Designing a minibinder against a DUF1810 protein from Hexamita inflata

A surface that mixes oily and polar groups poses a problem for any binder. Covering hydrophobic side chains is favorable, but covering their polar neighbors strips away water, and that cost has to be repaid with hydrogen bonds or salt bridges. Our target, a DUF1810 domain-containing protein from Hexamita inflata, offers such a surface, with aromatic rings lying among serines, asparagines and charged residues. The binder is a miniprotein of 92 residues. All structures and binding outcomes here are computed, not measured.

Target sequence: MKCFNKTKQVDKYNLNRFIEVQNNIYKDVVSELKVGQKESHWIWFIFPQLKDLGFSGNAKYFGIQNLEEASQYLQNEVLNQRLRECIQLVIDIQDKSISYIFNGQTDAYKFQSCLTLFKAATNEKEIFIQALKKYYNGEEDNNTLDIINQVK

Starting binder sequence: SPKKILKKYKKGHKEWIKELEKALKDPKKFAEAMLKAFKENKEKREEVEGIGDPELEKEFDKIKKEHRKDMNEVQDLFDKASAEEDDDDDSR

Modelled complex:
Amino acid sequence: MKCFNKTKQVDKYNLNRFIEVQNNIYKDVVSELKVGQKESHWIWFIFPQLKDLGFSGNAKYFGIQNLEEASQYLQNEVLNQRLRECIQLVIDIQDKSISYIFNGQTDAYKFQSCLTLFKAATNEKEIFIQALKKYYNGEEDNNTLDIINQVK
Amino acid sequence: SPKKILKKYKKGHKEWIKELEKALKDPKKFAEAMLKAFKENKEKREEVEGIGDPELEKEFDKIKKEHRKDMNEVQDLFDKASAEEDDDDDSR
């Protein structure tokens, strides 16, 4: 079995909730990022952050529970490839602030939180570091780090 | 027919907006309705693209842009409804 694994890890966090939404909107996400500005509400589906950072309906349903879920997210080939492709598209945008790209500072903060979370969840950190450098002066989201580091 | 495809698309969109508005305080029901709306939108786009009529595609894209505005507005209502249950003004 090439791409399939009988492990229950995929079902543990219901990562399919991301796959199903993304399968229906991903073309639009890529198109908006290539234009250089987000026009639809998709930040939680594409650049998720820790559930505990917010209390909105999207945070309750699409929020990432902990570092283990973030690690499992990146072990999913489709989710990992899409996340990295979208981050690269953001990196490739020229002469725009991150607040312009995400059509507001709120989603710009969510992107920073997403980068911080997934950087902590993998040894393949380069793209996350690059995006943090370009748009956030290398600064990670301390609220995300505080939550990740309080677990032991 | 092309006109029938666009008419069904507009009607389906209006029905999904109503369902989303009914689910504003139930995140699971909202997410389920949103997924079904996204699935229908993708299916209609594929149906239009499969016909290959440039004028139909142009008209579909115009309607899709208007529908995107409606979807953004209901999503904003969803965030407001959920935030009213929370004490914290989360700048995150």

The binder meets the target mainly through two helices. Helix 2 lays A31, M34, L35 and F38 across a largely hydrophobic patch that includes target V21, I25, F45, Y61 and F62. Helix 3 runs along the more polar target stretches E39 to H41 and S56 to N58, and a loop follows as the binder's tail. Each mutant is made from the running best, initially the starting design, and is compared with it.

The first mutant is M34→Q/D79→E. Basically, the pair pushes predicted binding upward. On helix 3, D79 only grazes target S56 and N58, whereas E79 hydrogen bonds to both. On helix 2, Q34 keeps the methionine's contact with target F45 but gives up target F62, and in the tail D86 leaves target F55. Glutamate is one methylene longer than aspartate, and that reach plausibly explains the gain, although the two swaps are not tested apart. Both are carried forward.

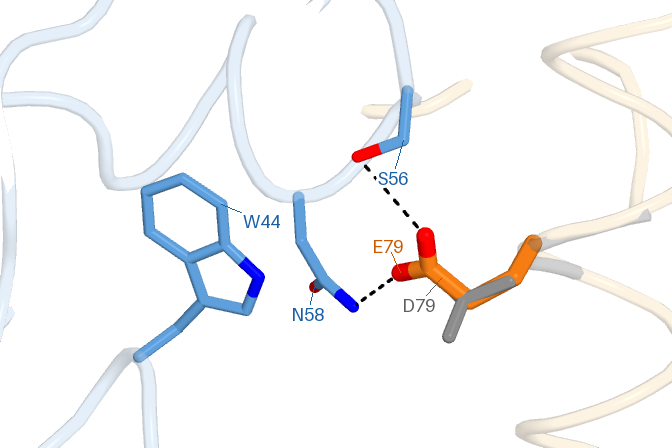
The D79→E swap beside target W44, S56 and N58, with the old side chain in gray, the new one in orange and target residues in blue. The close-ups each come from a single predicted structure, whose polar contacts are dashed; the text counts only contacts that most of the models share.

Against the running best, A31→F/D86→I/D89→S is predicted to make a better binder. On helix 2, A31 touches only target Y61, while the phenylalanine ring also covers target G57, N58 and F62. In the tail, I86 settles against target F55, where the aspartate has no lasting contact. Position 89 has no steady partner before or after, and binder P27, Q34 and S82 lose some packing. Added hydrophobic burial may be responsible, but no single swap can claim the credit. All three join the running best.

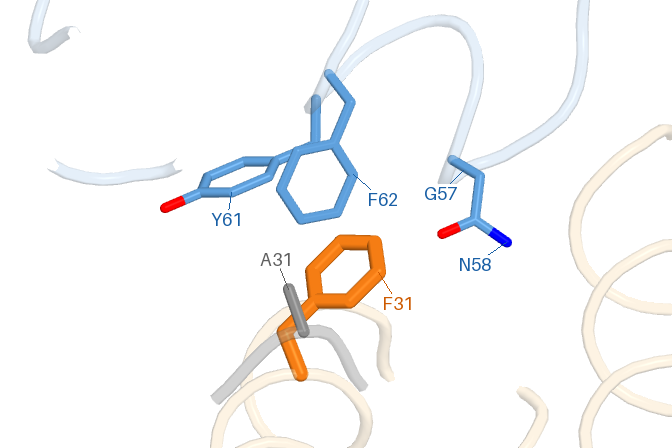
The A31→F swap with target G57, N58, Y61 and F62.

With E79→H/A83→F, both on helix 3, the predicted affinity for the target falls sharply. E79 lies against target W44 and N58 and hydrogen bonds to target S56 and N58, whereas H79 merely rests on that serine. Position 83 trades target S56 for target F55. The new aromatic contact seems a poor exchange for the glutamate's hydrogen bonds, though the bulk of F83 could also do harm. Neither swap is kept.

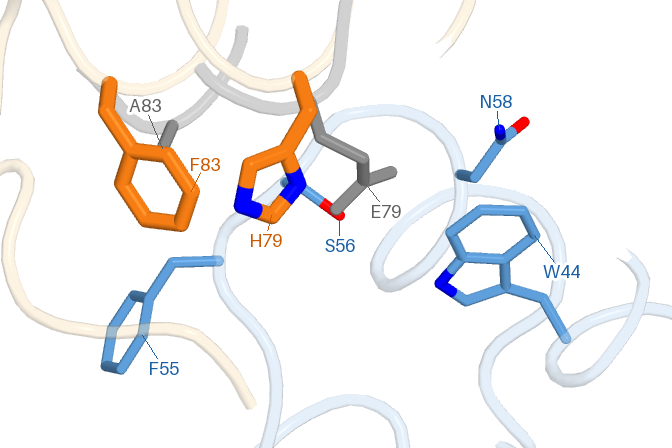
The E79→H/A83→F swaps with target W44, F55, S56 and N58.

Carrying N72→Y/Q75→M, the binder is expected to attach about as firmly as before. The original amides, both on helix 3, hydrogen bond to the target backbone, N72 at E39 and H41, and Q75 at H41. Their replacements offer packing instead, Y72 against target S40 and H41, and M75 against target H41, W44 and F45. Binder D76 also loses its hydrogen bond to target H41. Extra burial may roughly cancel the lost polar bonds, and the running best stands.

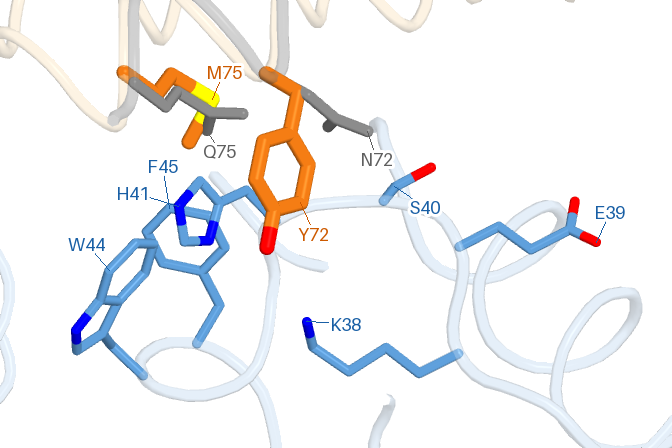
The N72→Y/Q75→M swaps with target E39, S40, H41, W44 and F45.

In models of the complex, the Q34→V/Q75→T mutant binds far less favorably than the running best. Q34 only brushes target F45, and V34 has no steady contact. T75 still touches target H41 but lacks the glutamine's hydrogen bond to its backbone. That bond also disappears in the previous mutant, so its loss is unlikely to be the whole story. Valine and threonine are short and branched at the beta carbon, which may cost both reach and helix stability. The pair is dropped.

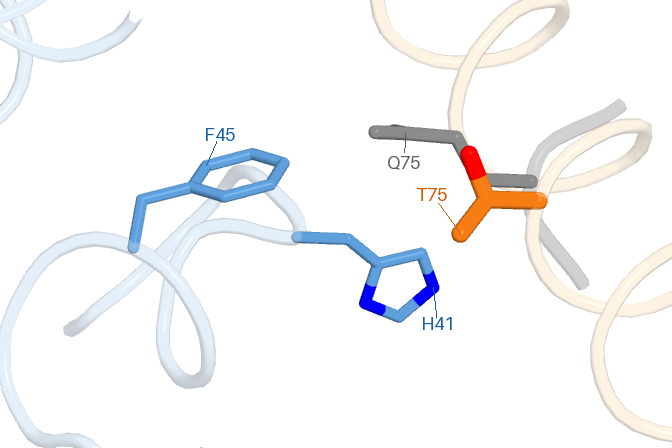
The Q75→T swap with target H41 and F45.

Next is F78→L, on helix 3, which pushes predicted binding steeply downward. F78 lies over target G57 and N58, and leucine hardly reaches them. Next door, binder E79 loses its contact with target W44 and its hydrogen bond to target N58. Glycine has no side chain, so it leaves backbone exposed, and a flat ring probably covers that surface better than a forked aliphatic group. Phenylalanine stays.

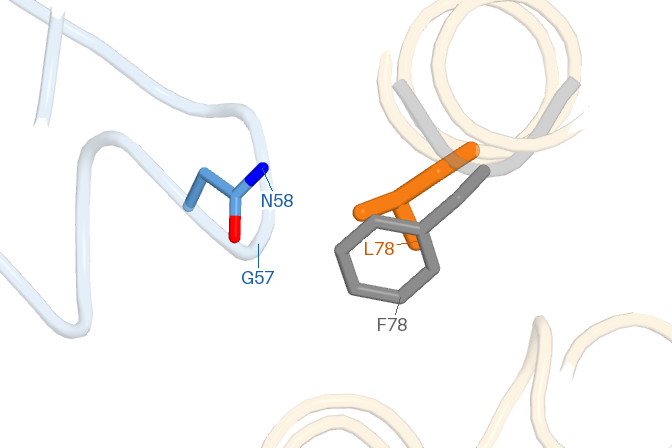
The F78→L swap with target G57 and N58.

Against the running best, F78→M is predicted to give a much poorer binder. Methionine reaches target G57 but not N58, and the binder shifts on the target. Binder F31 comes away from those same residues, and E79 again loses its hydrogen bond to target N58. Since two hydrophobic replacements fare badly, the ring's shape appears to matter beyond its oiliness. F78 is retained.

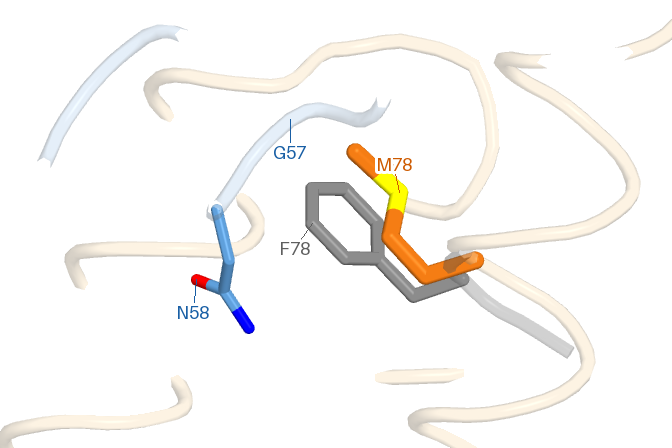
The F78→M swap with target G57 and N58.

With L35→K, the computed affinity falls a long way. L35, on helix 2, sits against target E20 and V21. One might expect lysine to pair with that glutamate, but it finds no stable partner. The binder moves, and the salt bridge from its E49 to target K27 is lost. The likely lesson is that this spot needs nonpolar packing even with an acid nearby. The swap is discarded.

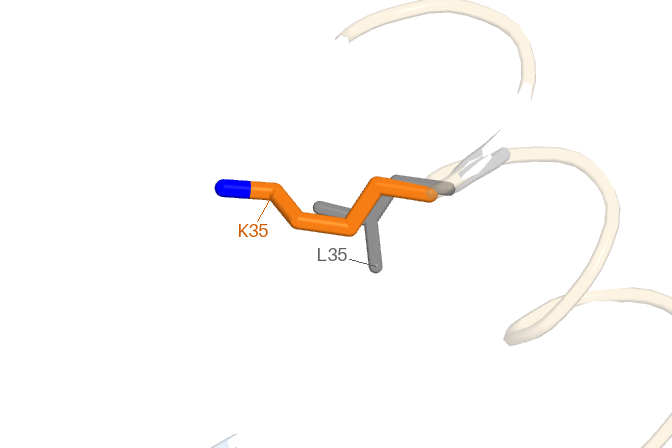
The L35→K swap, with the old binder laid onto the new pose and no target residue near enough to draw.

Carrying L35→P/K39→R/R68→K, the binder is predicted to attach much less firmly. In the running best, L35 contacts target E20 and V21, K39 on the same helix touches target N24, and R68 on helix 3 forms a salt bridge with target E39. The mutant cannot be placed reliably, so its contacts are unknown. Proline is the natural suspect, since it disrupts helices while the other swaps conserve charge, but that is an inference. None is kept.

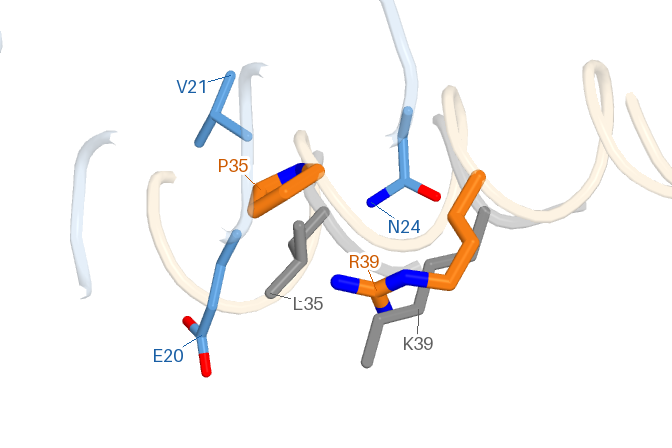
The L35→P/K39→R swaps laid onto the earlier design's pose, with target E20, V21 and N24.

In the modelled complex, F31→E/Q34→K/R68→N binds far less favorably than the running best. Again no trustworthy arrangement emerges. The swaps remove the ring lying on target Y61 and F62, put a charge near target F45, and take away the arginine that pairs with target E39. Charged groups are costly to bury in a hydrophobic patch, which may explain the loss, but this mutant cannot apportion the blame. It is set aside.

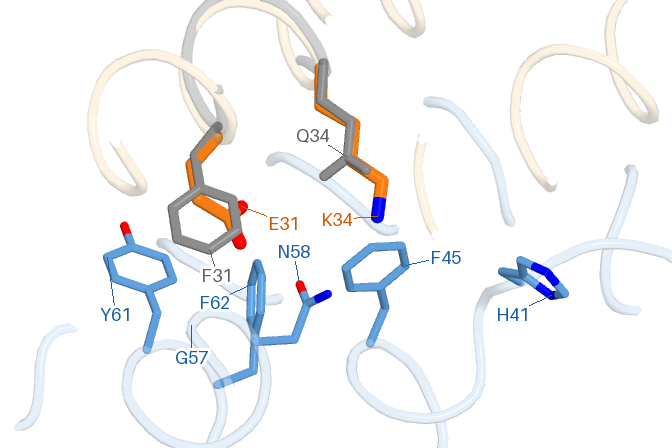
The F31→E/Q34→K swaps laid onto the earlier design's pose, with target F45, N58, Y61 and F62 among the residues drawn.

Now take R68→W alone. Basically, it drives predicted binding far downward. Arginine lies along target E39 and S40 and pairs with the acid. Tryptophan keeps target S40, loses the salt bridge, and reaches target I25 and D28, hydrogen bonding to the latter. Meanwhile binder Q75 loses its packing against target H41, and F31 leaves target F62. New contacts need not mean a better fit, and the rigid indole may be too bulky here. R68 stays.

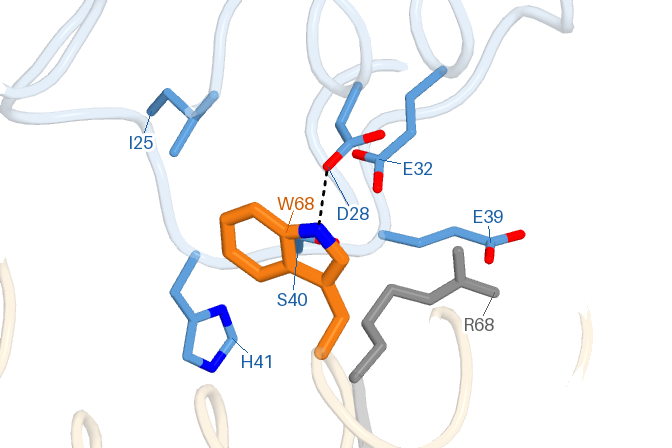
The R68→W swap with target I25, D28, E39 and S40.

Against the running best, N41→R/K42→L/R68→Q is predicted to leave a far poorer binder. Before the swaps, N41 on helix 2 has no steady partner, K42 touches target N24, and R68 pairs with target E39. Afterward the binder's position is too uncertain to read, so contacts do not explain the loss. The running best is unchanged.

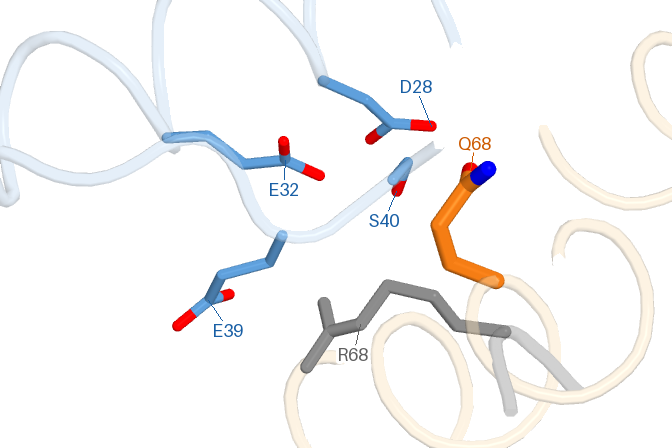
The R68→Q swap laid onto the earlier design's pose, with target D28, E32, E39 and S40.

With R68→N alone, the predicted affinity stays about where it was. Asparagine touches target S40 but makes no salt bridge to target E39, so that bridge appears dispensable. This supports bulk as the trouble with tryptophan, and it points to the helix 2 swaps as the likelier cause of the loss in F31→E/Q34→K/R68→N. With no gain, the swap is not adopted.

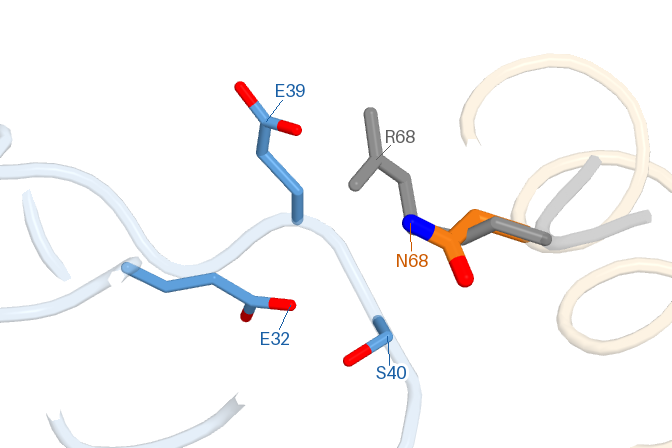
The R68→N swap with target E32, E39 and S40.

Carrying F38→S/F78→L, the binder is expected to hold the target far less firmly. F38, on helix 2, nestles among target V21, I25 and F45, a hydrophobic surface that a small polar serine is unlikely to cover. The mutant has no dependable placement. Because F78→L is very damaging by itself, we cannot tell how much F38→S adds. Both rings stay.

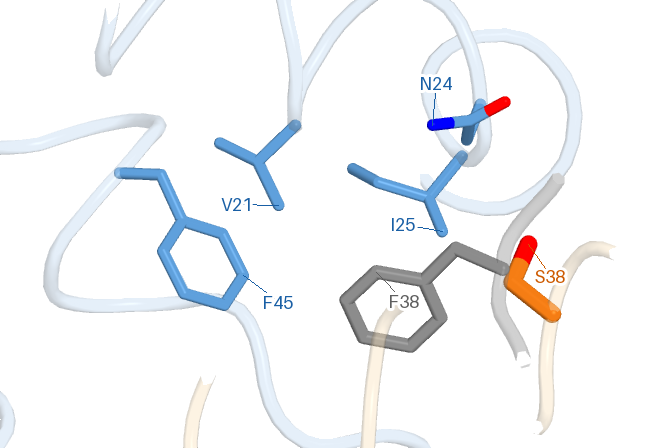
The F38→S swap with target V21, N24, I25 and F45.

In models of the complex, the F31→I mutant binds more favorably than the running best. Isoleucine keeps target Y61 and gives up the ring's contacts with target G57, N58 and F62. One helical turn away, binder Q34 now rests on target F45 and hydrogen bonds to target N58. A smaller hydrophobic group may let its neighbors settle, though that hydrogen bond also appears in poorer mutants and cannot be the full explanation. The gain comes despite binder R45 approaching the like charge of target K27. I31 is carried forward.

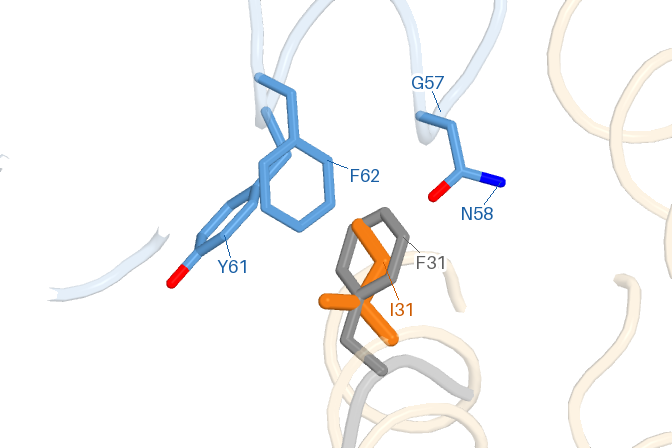
The F31→I swap with target G57, N58, Y61 and F62.

The pair K28→D/K42→S, both on helix 2, moves predicted binding essentially nowhere. Binder position 28 makes no lasting contact with either charge, and S42 touches target N24 as the lysine does. Elsewhere small changes may offset one another: binder R45 moves away from target K27, while F78 loses contact with target N58. The pair is not kept.

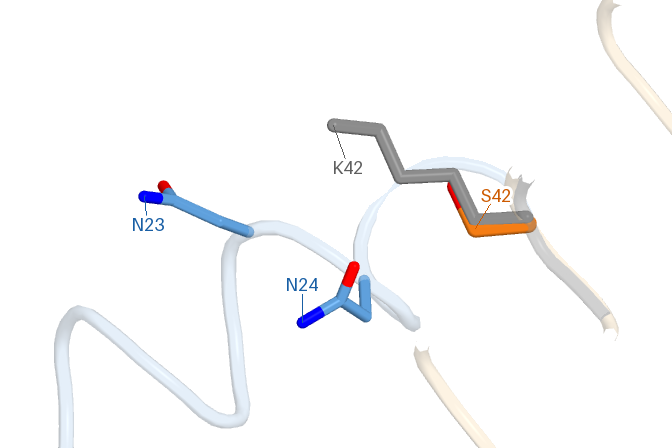
The K42→S swap of the double mutant, with target N23 and N24.

Against the running best, K42→S alone is predicted to leave binding about unchanged. Serine again preserves the contact with target N24, suggesting that neither the length nor the charge of lysine is needed. The result also argues against large opposing effects hidden in the previous pair. The running best keeps K42.

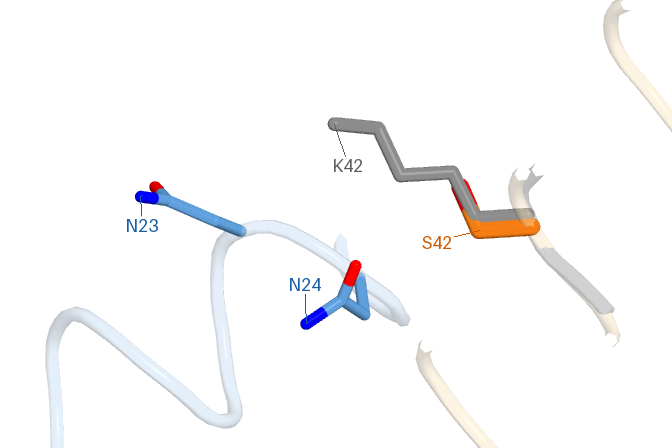
The single K42→S swap with target N23 and N24.

The best design overall is therefore the one produced by F31→I. Relative to the start it carries A31→I/M34→Q/D79→E/D86→I/D89→S, and it is predicted to bind far better, with a confidently modelled interface.

Final binder sequence: SPKKILKKYKKGHKEWIKELEKALKDPKKFIEAQLKAFKENKEKREEVEGIGDPELEKEFDKIKKEHRKDMNEVQDLFEKASAEEIDDSDSR

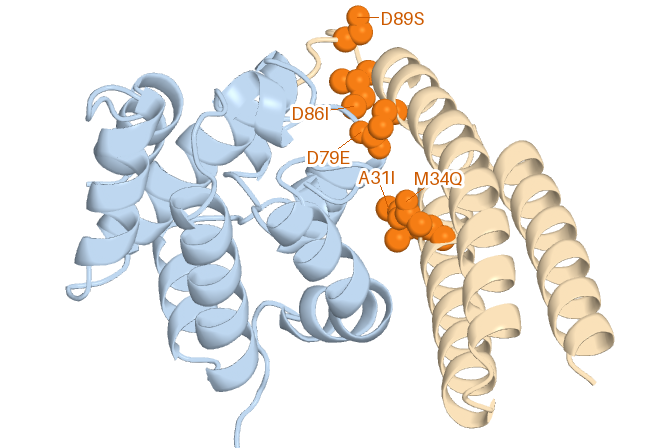
The whole final complex, with the target in pale blue, the binder in pale orange and the side chains that differ from the start as orange spheres.

What does this target want from a binder? On helix 2, the predictions favor a hydrophobic face: isoleucine over phenylalanine at 31 against target Y61, leucine at 35 against target E20 and V21, and probably phenylalanine at 38, though it is never varied alone. On helix 3, they favor a flat ring at 78 over target G57 and N58, beside a glutamate at 79 that hydrogen bonds to target S56 and N58. The case for that glutamate rests on combined swaps, as does the case for glutamine at 34 and for isoleucine at 86 against target F55.

The predictions are more permissive elsewhere, accepting serine at binder position 42, asparagine at 68, and tyrosine with methionine at 72 and 75. They disfavor lysine at 35, leucine or methionine at 78, and tryptophan at 68. Less certainly, they also argue against charges at 31 and 34, proline within helix 2, and short branched side chains at 34 and 75.